A protein surface that mixes exposed hydrophobic side chains with charged ones sets a binder two tasks at once: it must cover the nonpolar patches, and it must supply partners for the polar groups that lose water when the complex forms. The target here, a bacterial Death-on-curing family protein, presented such a site, built from helices and an adjoining loop. The binder was an antibody Fv, with a heavy chain (HC) and a light chain (LC). Every structure and binding outcome described below was computed, and none was measured by experiment.

Target sequence: MSEIVWLTSDLVQAIHAQQLKLFGGPPGLRDEGALESALGRPINRAGSGEPDLAVLTAAYAFGIAKNHPFVDGNKRAALLAFVTFLGLNEIDFFVAEAEAVLMIRGLAADQIDESGFTRWIRDNWPKT

Starting Fv: VH: QVQLQESGPGLVKPSETLSLTCTVSGFSLSSWDVHWVRQAPGKGLEWLGVIDDNRSTTYNTPFTSRLTISVDTSKNQFSLKLSSVTAADTAVYYCAREKTFYFDHWGQGTLVTVSS VL: EIVLTQSPDFQSVTPKEKVTITCRASQSVNFHVHWYQQKPDQSPKLLIKHASLLVSGIPSRFSGSGSGTDFTLTINSLEAEDAATYYCQQSKSDLWTFGQGTKLEIK

The predicted pose of the binder on its target:
């Protein structure tokens, strides 16, 4: 898989700051290393031969939701990050907001695992 | 559009093997899991099992010794065989497509009667 | 095996009334409960997925709630066409199960 457009730390931080302007909450990173680890997760999987964008997208969502890199807004940052990643790679992913929120909350609370989240992304992949 | 259609003999003799086919259209069995569910007359829904896209099967406990589920992705066909049937196996048999751990589409069902 | 127990088994109801059907799981299923409607001689139809998410095309008088072991399907202002049998289903375990069903009839 070549030409994947990866999220950057600056982009994810900008997304996080933007959603705080709209929805409130204290700003800032809690742990920069946790963000770097979360953003490295899908890159490491692709480097080990994983070609599936759905798997890589779930790795972003899992890393941010579980690693809690921000002081607040980690679940919403995870949601916006994974949707942004798909958009940057020309995948027009669309589900109802309530469903996406439930799935991100479930991921953060260990009520759905990363493989189940991957299945959810695949099952909602845009038709071509 | 997504469609599932069950087919097979409506009458099966006791001790014989019940054999059904589910033919699908509008989606690929290489990408979607399809399950078998049955409903005895006047009774509730009973999950039978599934074969996944890696050809791994999971069967409901009472059926593990009698049930075989298989798939032919080139024919868009999903099959059920239930051996050693009795009158208790009389039911409407459904195939149903899984989407993220629920059934979003069902076939119309086919009644199988087990009788001498 | 995770057993789902619905209550009531049967209810005769008057149009425009609120109806509540419960589903209790023998162990936690998190939010992995789904609700189906089945009319006589028809295949089941999905109403609610993941405990609380209304399926597109289903009337807004239907709603679901619950998490863990206790789940509820609610029909606000029942209509005559809602006479059917309702099933909950869990997908938390590898062995999927249905509740025994709740039959609603119009009084």
């Amino acid at each position: 898989m070549s030409e994947i457009v990866w999220l950057t730390s600056d982009l994810v931080q900008a997304i996080h700051a933007q959603q705080l302007k709209l929805f409130g909450g204290p700003p800032g990173l809690r742990d920069e290393g946790a963000l770097e680890s979360a953003l490295g997760r899908p890159i490491n999987r692709a480097g080990s031969g994983e070609p599936d964008l759905a798997v890589l997208t779930a790795a972003y969502a899992f890393g941010i939701a579980k690693n809690h890199p921000f002081v607040d807004g980690n679940k919403r940052a995870a949601l916006l990050a994974f949707v942004t990643f798909l958009g940057l790679n020309e995948i027009d992913f669309f589900v109802a907001e309530a469903e996406a929120v439930l799935m991100i909350r479930g991921l953060a609370a260990d009520q759905i695992d990363e493989s189940g989240f991957t299945r959810w992304i695949r099952d909602n992949w845009p038709k071509t | 559009q997504v469609q599932l259609q069950e087919s097979g003999p409506g009458l099966v003799k006791p001790s014989e093997t019940l054999s059904l086919t589910c033919t699908v259209s509008g989606f690929s069995l290489s990408s979607w899991d399809v399950h078998w569910v049955r409903q005895a007359p006047g009774k509730g829904l009973e999950w039978l099992g599934v074969i996944d896209d890696n050809r791994s099967t999971t069967y409901n406990t009472p059926f593990t010794s009698r049930l075989t589920i298989s798939v032919d992705t080139s024919k868009n066909q999903f099959s059920l065989k239930l051996s050693s049937v009795t009158a208790a196996d009389t039911a409407v048999y459904y195939c149903a497509r899984e989407k993220t751990f629920y059934f979003d589409h069902w076939g119309q069902g086919t009644l199988v009667t087990v009788s001498s | 095996e995770i057993v789902l127990t619905q209550s009531p088994d049967f209810q005769s109801v008057t149009p425009k009334e609120k109806v509540t059907i419960t589903c209790r799981a023998s162990q936690s299923v998190n939010f992995h409960v789904h609700w189906y409607q089945q009319k006589p001689d028809q295949s089941p139809k999905l109403l609610i997925k993941h405990a609380s998410l209304l399926v597109s095309g289903i009337p807004s008088r239907f709603s679901g709630s619950g998490s863990g072991t206790d789940f509820t399907l609610t029909i606000n202002s029942l209509e005559a066409e809602d006479a059917a049998t309702y099933y909950c289903q869990q997908s938390k375990s590898d062995l999927w199960t249905f509740g025994q069903g709740t039959k609603l009839e119009i009084k």

Residues were numbered sequentially along each chain, and those without an HC or LC label belong to the target. In the starting model, the third HC hypervariable loop, CDR-H3, lay against a helix. HC K99 rested on D123, HC T100 touched W120 and hydrogen-bonded to D123, and HC F101 covered G116. Nearby, HC W32 also met D123, and HC D33 formed a salt bridge with R119. LC N30, F31 and H32 gathered around the target's loop residue Q111, while LC F31, H50 and L53 shared the target's L102. LC K49 paired with E99. This design was the first baseline, and any mutant that improved on the baseline took its place.

Modeling suggested that, upon the replacement HC K99->Q, the binder lost much of its affinity for the target. The lysine had lain against D123, whereas the glutamine mutant could not be placed reliably on the target. Glutamine is shorter and neutral, so the loss of a positive charge beside an aspartate was a plausible cause. The lysine was retained.

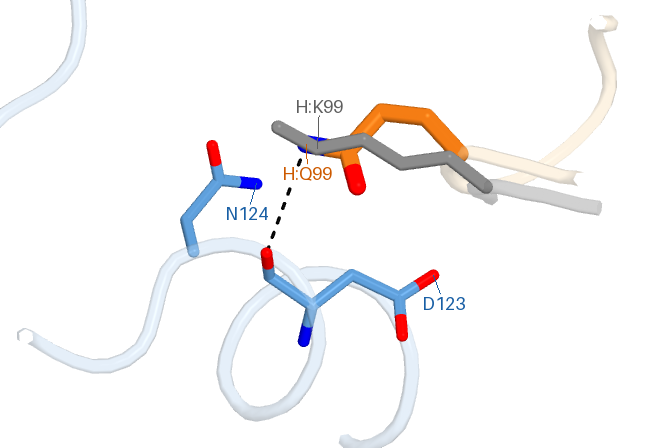
HC K99->Q is shown beside D123 and N124, with the old side chain in gray, the new one in orange and the target residues in blue. Dashes in these pictures mark polar contacts in a single prediction; the text counts only contacts that most of the models share.

Following HC F101->Y + LC N30->D, predicted affinity increased relative to the baseline. The contacts stayed as they were, with the HC ring on G116 and the LC side chain against Q111, so they did not explain the gain. Tyrosine adds a hydroxyl while preserving a flat ring, and aspartate adds a charge while preserving the shape of asparagine. Because the replacements arrived together, neither could be credited alone. Both entered the baseline.

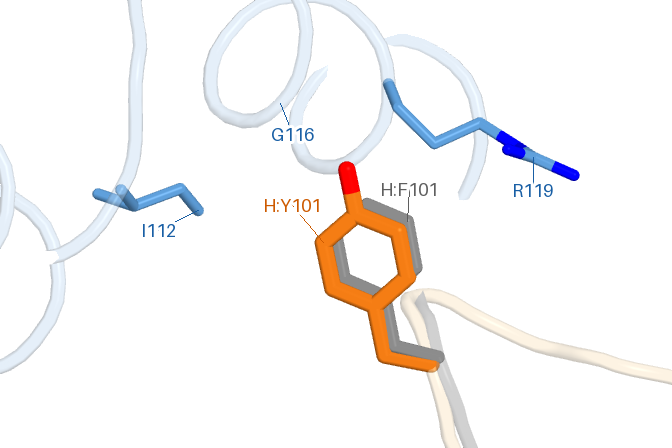
HC F101->Y is shown with target residues I112, G116 and R119.

Against the target, the HC D53->P mutant was predicted to perform better than the baseline. Neither residue at this CDR-H2 position made a lasting contact with the target, so the effect was presumably indirect. Proline restricts the backbone and may have steadied the loop, although removal of a negative charge could also have mattered. The proline was carried forward.

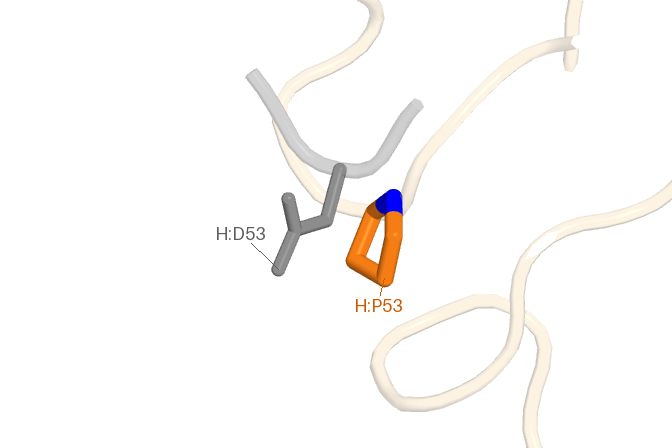
HC D53->P is shown with no target residue near enough to be drawn.

What HC K99->R produced was essentially unaltered predicted binding. Arginine lay against D123 as lysine had, and it added a hydrogen bond to that residue's backbone without a net benefit. Set beside the glutamine result, this suggested that the position favored a long, positively charged side chain, which either residue could supply. The baseline kept its lysine.

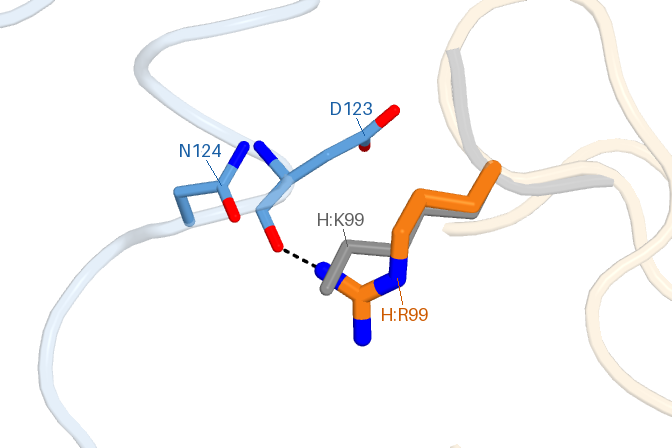
HC K99->R is shown next to target residues D123 and N124.

The binder with HC Y101->S was predicted to underperform the baseline by a wide margin. In the current baseline, the tyrosine touched I112 as well as G116; with serine, no dependable binding arrangement emerged. A glycine in a helix leaves a shallow hollow where a ring can lie close to the backbone, and serine was probably too small to fill it. The tyrosine stayed.

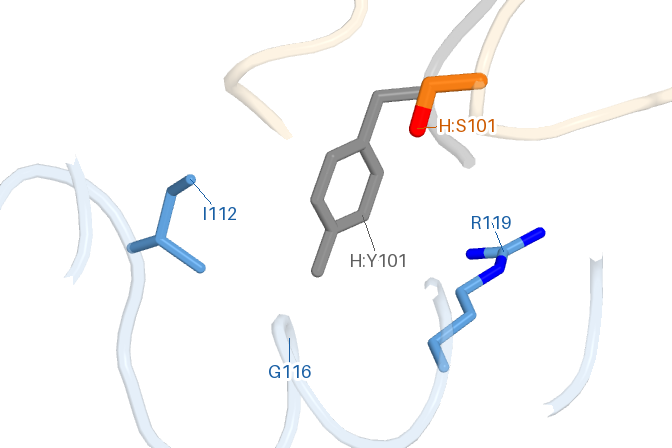
HC Y101->S is shown near target residues I112, G116 and R119.

The calculations suggested that, upon HC Y101->T, the binder suffered a large loss of affinity. Again the ring that had covered I112 and G116 was gone, and the model of the complex was uncertain. Threonine offers one more methyl group than serine, but it branches near the backbone and apparently could not substitute for the reach and breadth of a ring. It was not adopted.

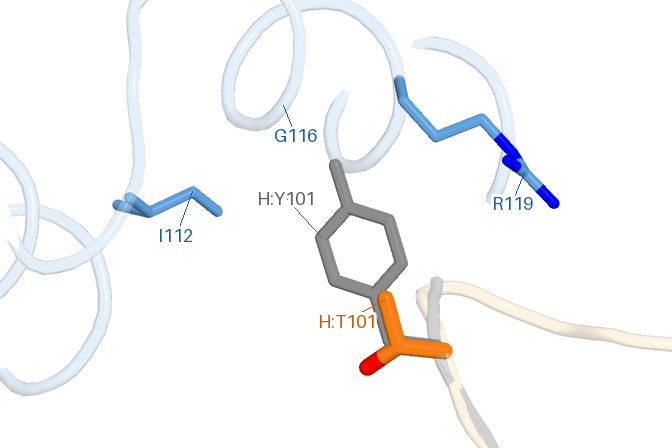
HC Y101->T, superimposed on the earlier design's pose, is shown with target residues I112, G116 and R119.

Computed affinity following HC T100->E decreased sharply from that of the baseline. Threonine had rested against W120 while hydrogen-bonding to D123 through both its backbone and its side chain. The glutamate mutant gave no trustworthy pose to inspect, but a longer, negatively charged side chain would be expected to crowd this spot and repel D123. Threonine remained in place.

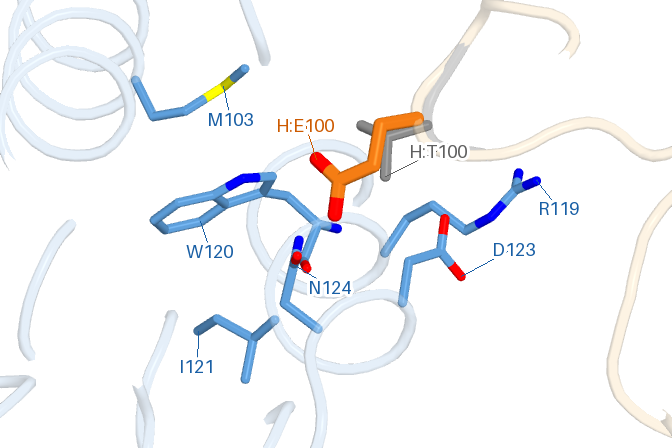
HC T100->E, laid onto the earlier design's pose, is shown among target residues including M103, R119, W120 and D123.

The HC G26->L mutant performed on par with the baseline in the predictions. This CDR-H1 position had no persistent contact with the target before or after the replacement, and the added hydrophobic surface apparently had nothing on the target to cover. The glycine was kept.

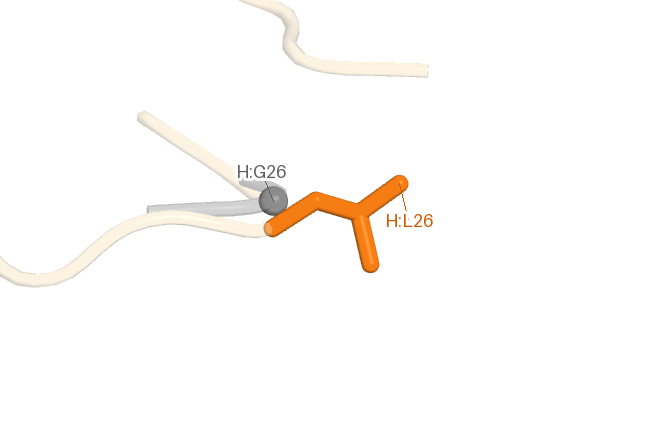
HC G26->L is shown without target residues, none being close enough to draw.

What LC H50->I produced was much weaker predicted binding. Histidine had lain across L102 and M103, whereas isoleucine only grazed M103. A new contact between LC F31 and G106 did not compensate. Although isoleucine is the more hydrophobic residue, its branched shape seemed unable to span this nonpolar patch, and the replacement was set aside.

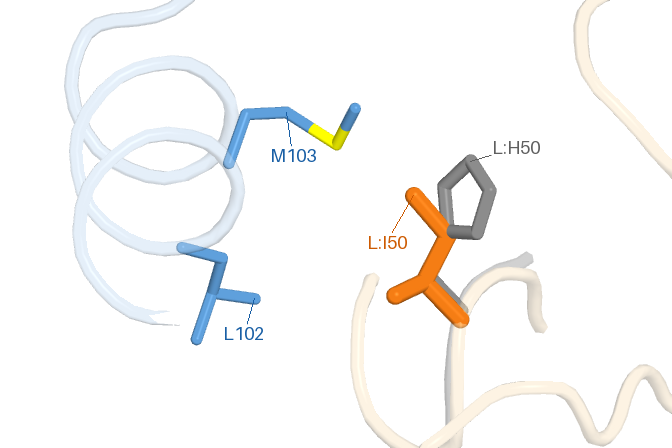
LC H50->I is shown with target residues L102 and M103.

The binder with LC L53->P fell far short of the baseline in modeled binding. Leucine had stretched over A98, E99 and L102, but proline reached only L102. Neighboring contacts shifted too: LC H50 lost M103, while LC F31 picked up M103 and G106. Proline therefore seemed both to remove useful packing and to disturb CDR-L2, perhaps through its constrained backbone. The leucine was retained.

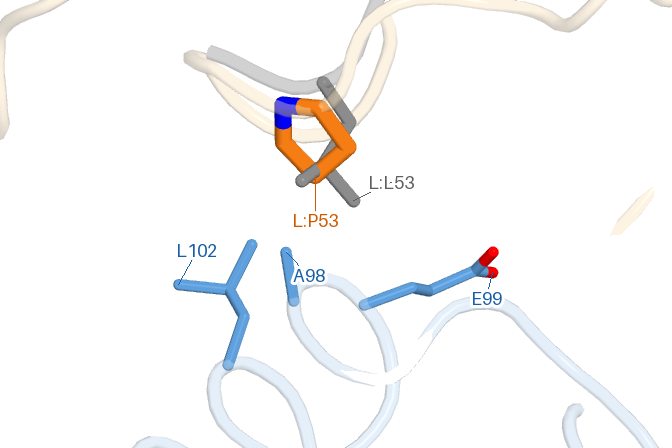
LC L53->P is shown beside target residues A98, E99 and L102.

Modeling indicated that, upon HC K99->H + HC Y101->Q, the binder lost a great deal of affinity. Histidine still touched D123 and hydrogen-bonded to its backbone, but glutamine held neither I112 nor G116. Elsewhere, LC F31 gained a contact with G106. Loss of the tyrosine ring fitted the earlier results at HC 101, yet histidine is mostly neutral and may have carried its own cost at HC 99. The effects could not be separated, and neither replacement was kept.

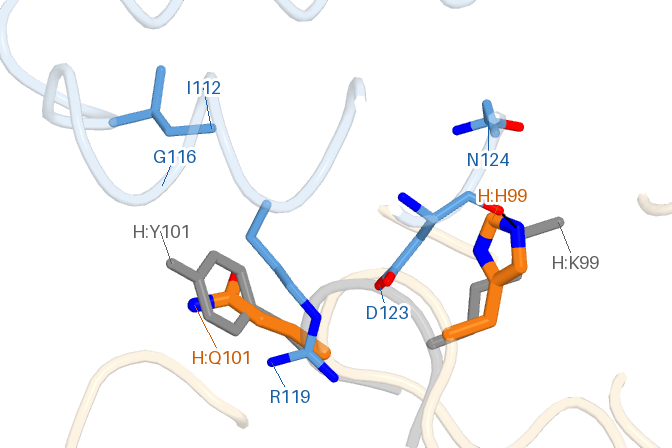
HC K99->H + HC Y101->Q is shown with target residues I112, G116, R119, D123 and N124.

Following LC H50->M, predicted affinity was maintained at about the baseline level. Methionine touched both L102 and M103, just as histidine had. Its flexible, unbranched chain presumably reached where isoleucine could not, which implied that covering the patch mattered more than hydrophobicity alone and did not require a ring. The baseline was unchanged.

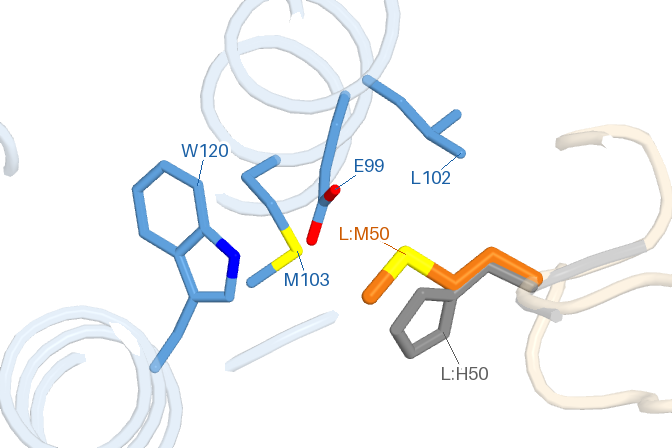
LC H50->M is shown among target residues E99, L102, M103 and W120.

Against the target, the HC T100->S mutant was predicted to perform worse than the baseline. Serine preserved the hydrogen bonds to D123 but lost the contact with W120. Since the two side chains differ by a single methyl group, the comparison suggested that threonine did two jobs, its hydroxyl serving the aspartate and its methyl the tryptophan. Threonine was again retained.

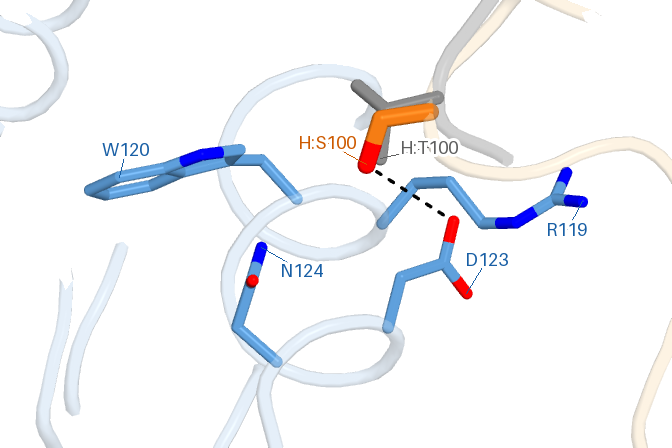
HC T100->S is shown with target residues R119, W120, D123 and N124.

What LC H50->Y produced was tighter predicted binding. Tyrosine met the same partners as histidine, L102 and M103, so no new partner accounted for the gain. Its larger ring may have covered them more completely, and aromatic faces generally associate well with leucine and methionine. This reading agreed with both earlier replacements at the position. The tyrosine joined the baseline.

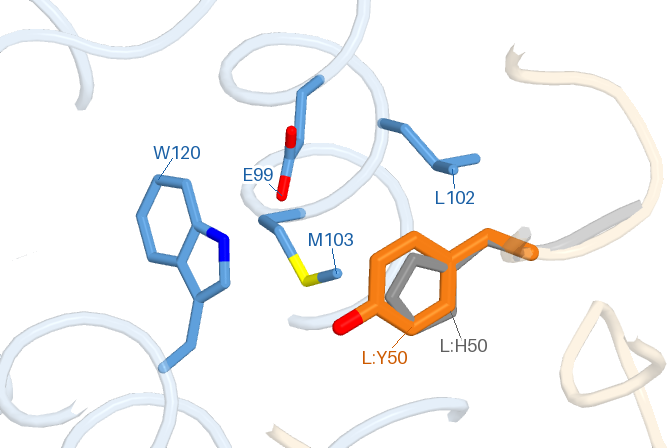
LC H50->Y is shown among target residues E99, L102, M103 and W120.

The binder with HC K99->Q + LC D30->T was predicted to underperform the baseline severely. In this baseline, HC K99 both touched D123 and hydrogen-bonded to N124. Glutamine stayed against D123 and bonded to its backbone but gave up N124, while the LC threonine touched Q111 as aspartate had. The HC replacement was the likelier cause, having been damaging alone in the starting design, although a contribution from the LC could not be excluded. Neither was adopted.

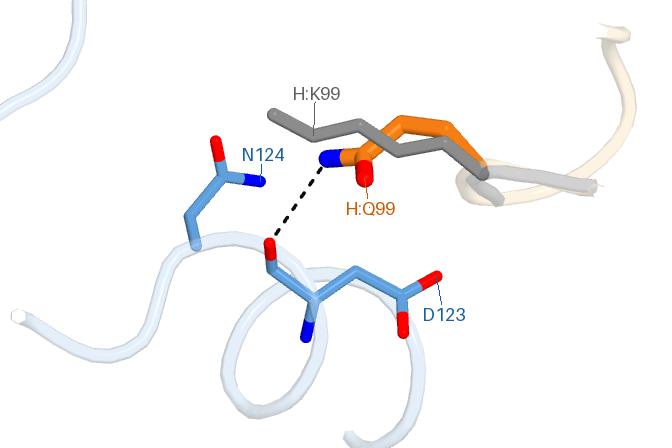
HC K99->Q is shown beside target residues D123 and N124.

The best design thus carried HC D53->P + HC F101->Y + LC N30->D + LC H50->Y. It was predicted to bind far better than the starting Fv, and its interface was modeled with confidence.

Final Fv: VH: QVQLQESGPGLVKPSETLSLTCTVSGFSLSSWDVHWVRQAPGKGLEWLGVIDPNRSTTYNTPFTSRLTISVDTSKNQFSLKLSSVTAADTAVYYCAREKTYYFDHWGQGTLVTVSS VL: EIVLTQSPDFQSVTPKEKVTITCRASQSVDFHVHWYQQKPDQSPKLLIKYASLLVSGIPSRFSGSGSGTDFTLTINSLEAEDAATYYCQQSKSDLWTFGQGTKLEIK

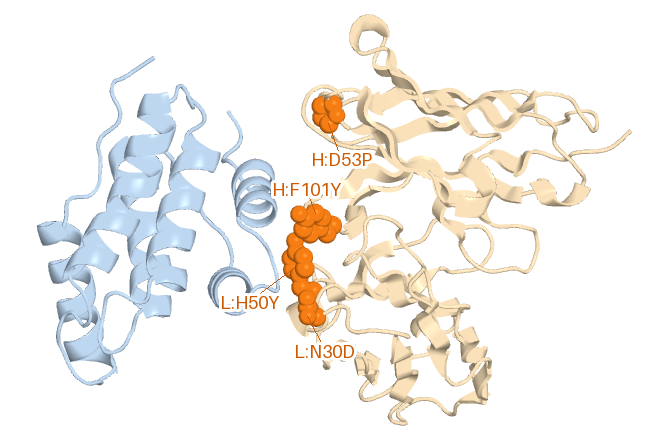
The whole final complex is shown with the target in pale blue, the binder in pale orange and the side chains that differ from the start as orange spheres.

Taken together, the predictions favored a binder with three distinct kinds of side chain in CDR-H3. HC 99 called for a long cation, lysine or arginine, beside D123 and N124. HC 100 was best served by threonine, which engaged both D123 and W120, and HC 101 by an aromatic ring over G116 and I112. On the LC, the predictions favored a side chain at position 50 that spanned the target's L102 and M103, with tyrosine the best of those tried, and leucine at position 53. Proline at HC 53 helped without steady target contact, whereas aspartate at LC 30 was supported only together with tyrosine at HC 101. Salt bridges from HC D33 and HC E98 to R119, and from LC K49 to E99, were present in the final model but were never varied. The replacements to avoid were those that removed the charge at HC 99, placed an acid or dropped the methyl at HC 100, gave up the ring at HC 101, or uncovered the patch around L102, as isoleucine at LC 50 and proline at LC 53 did.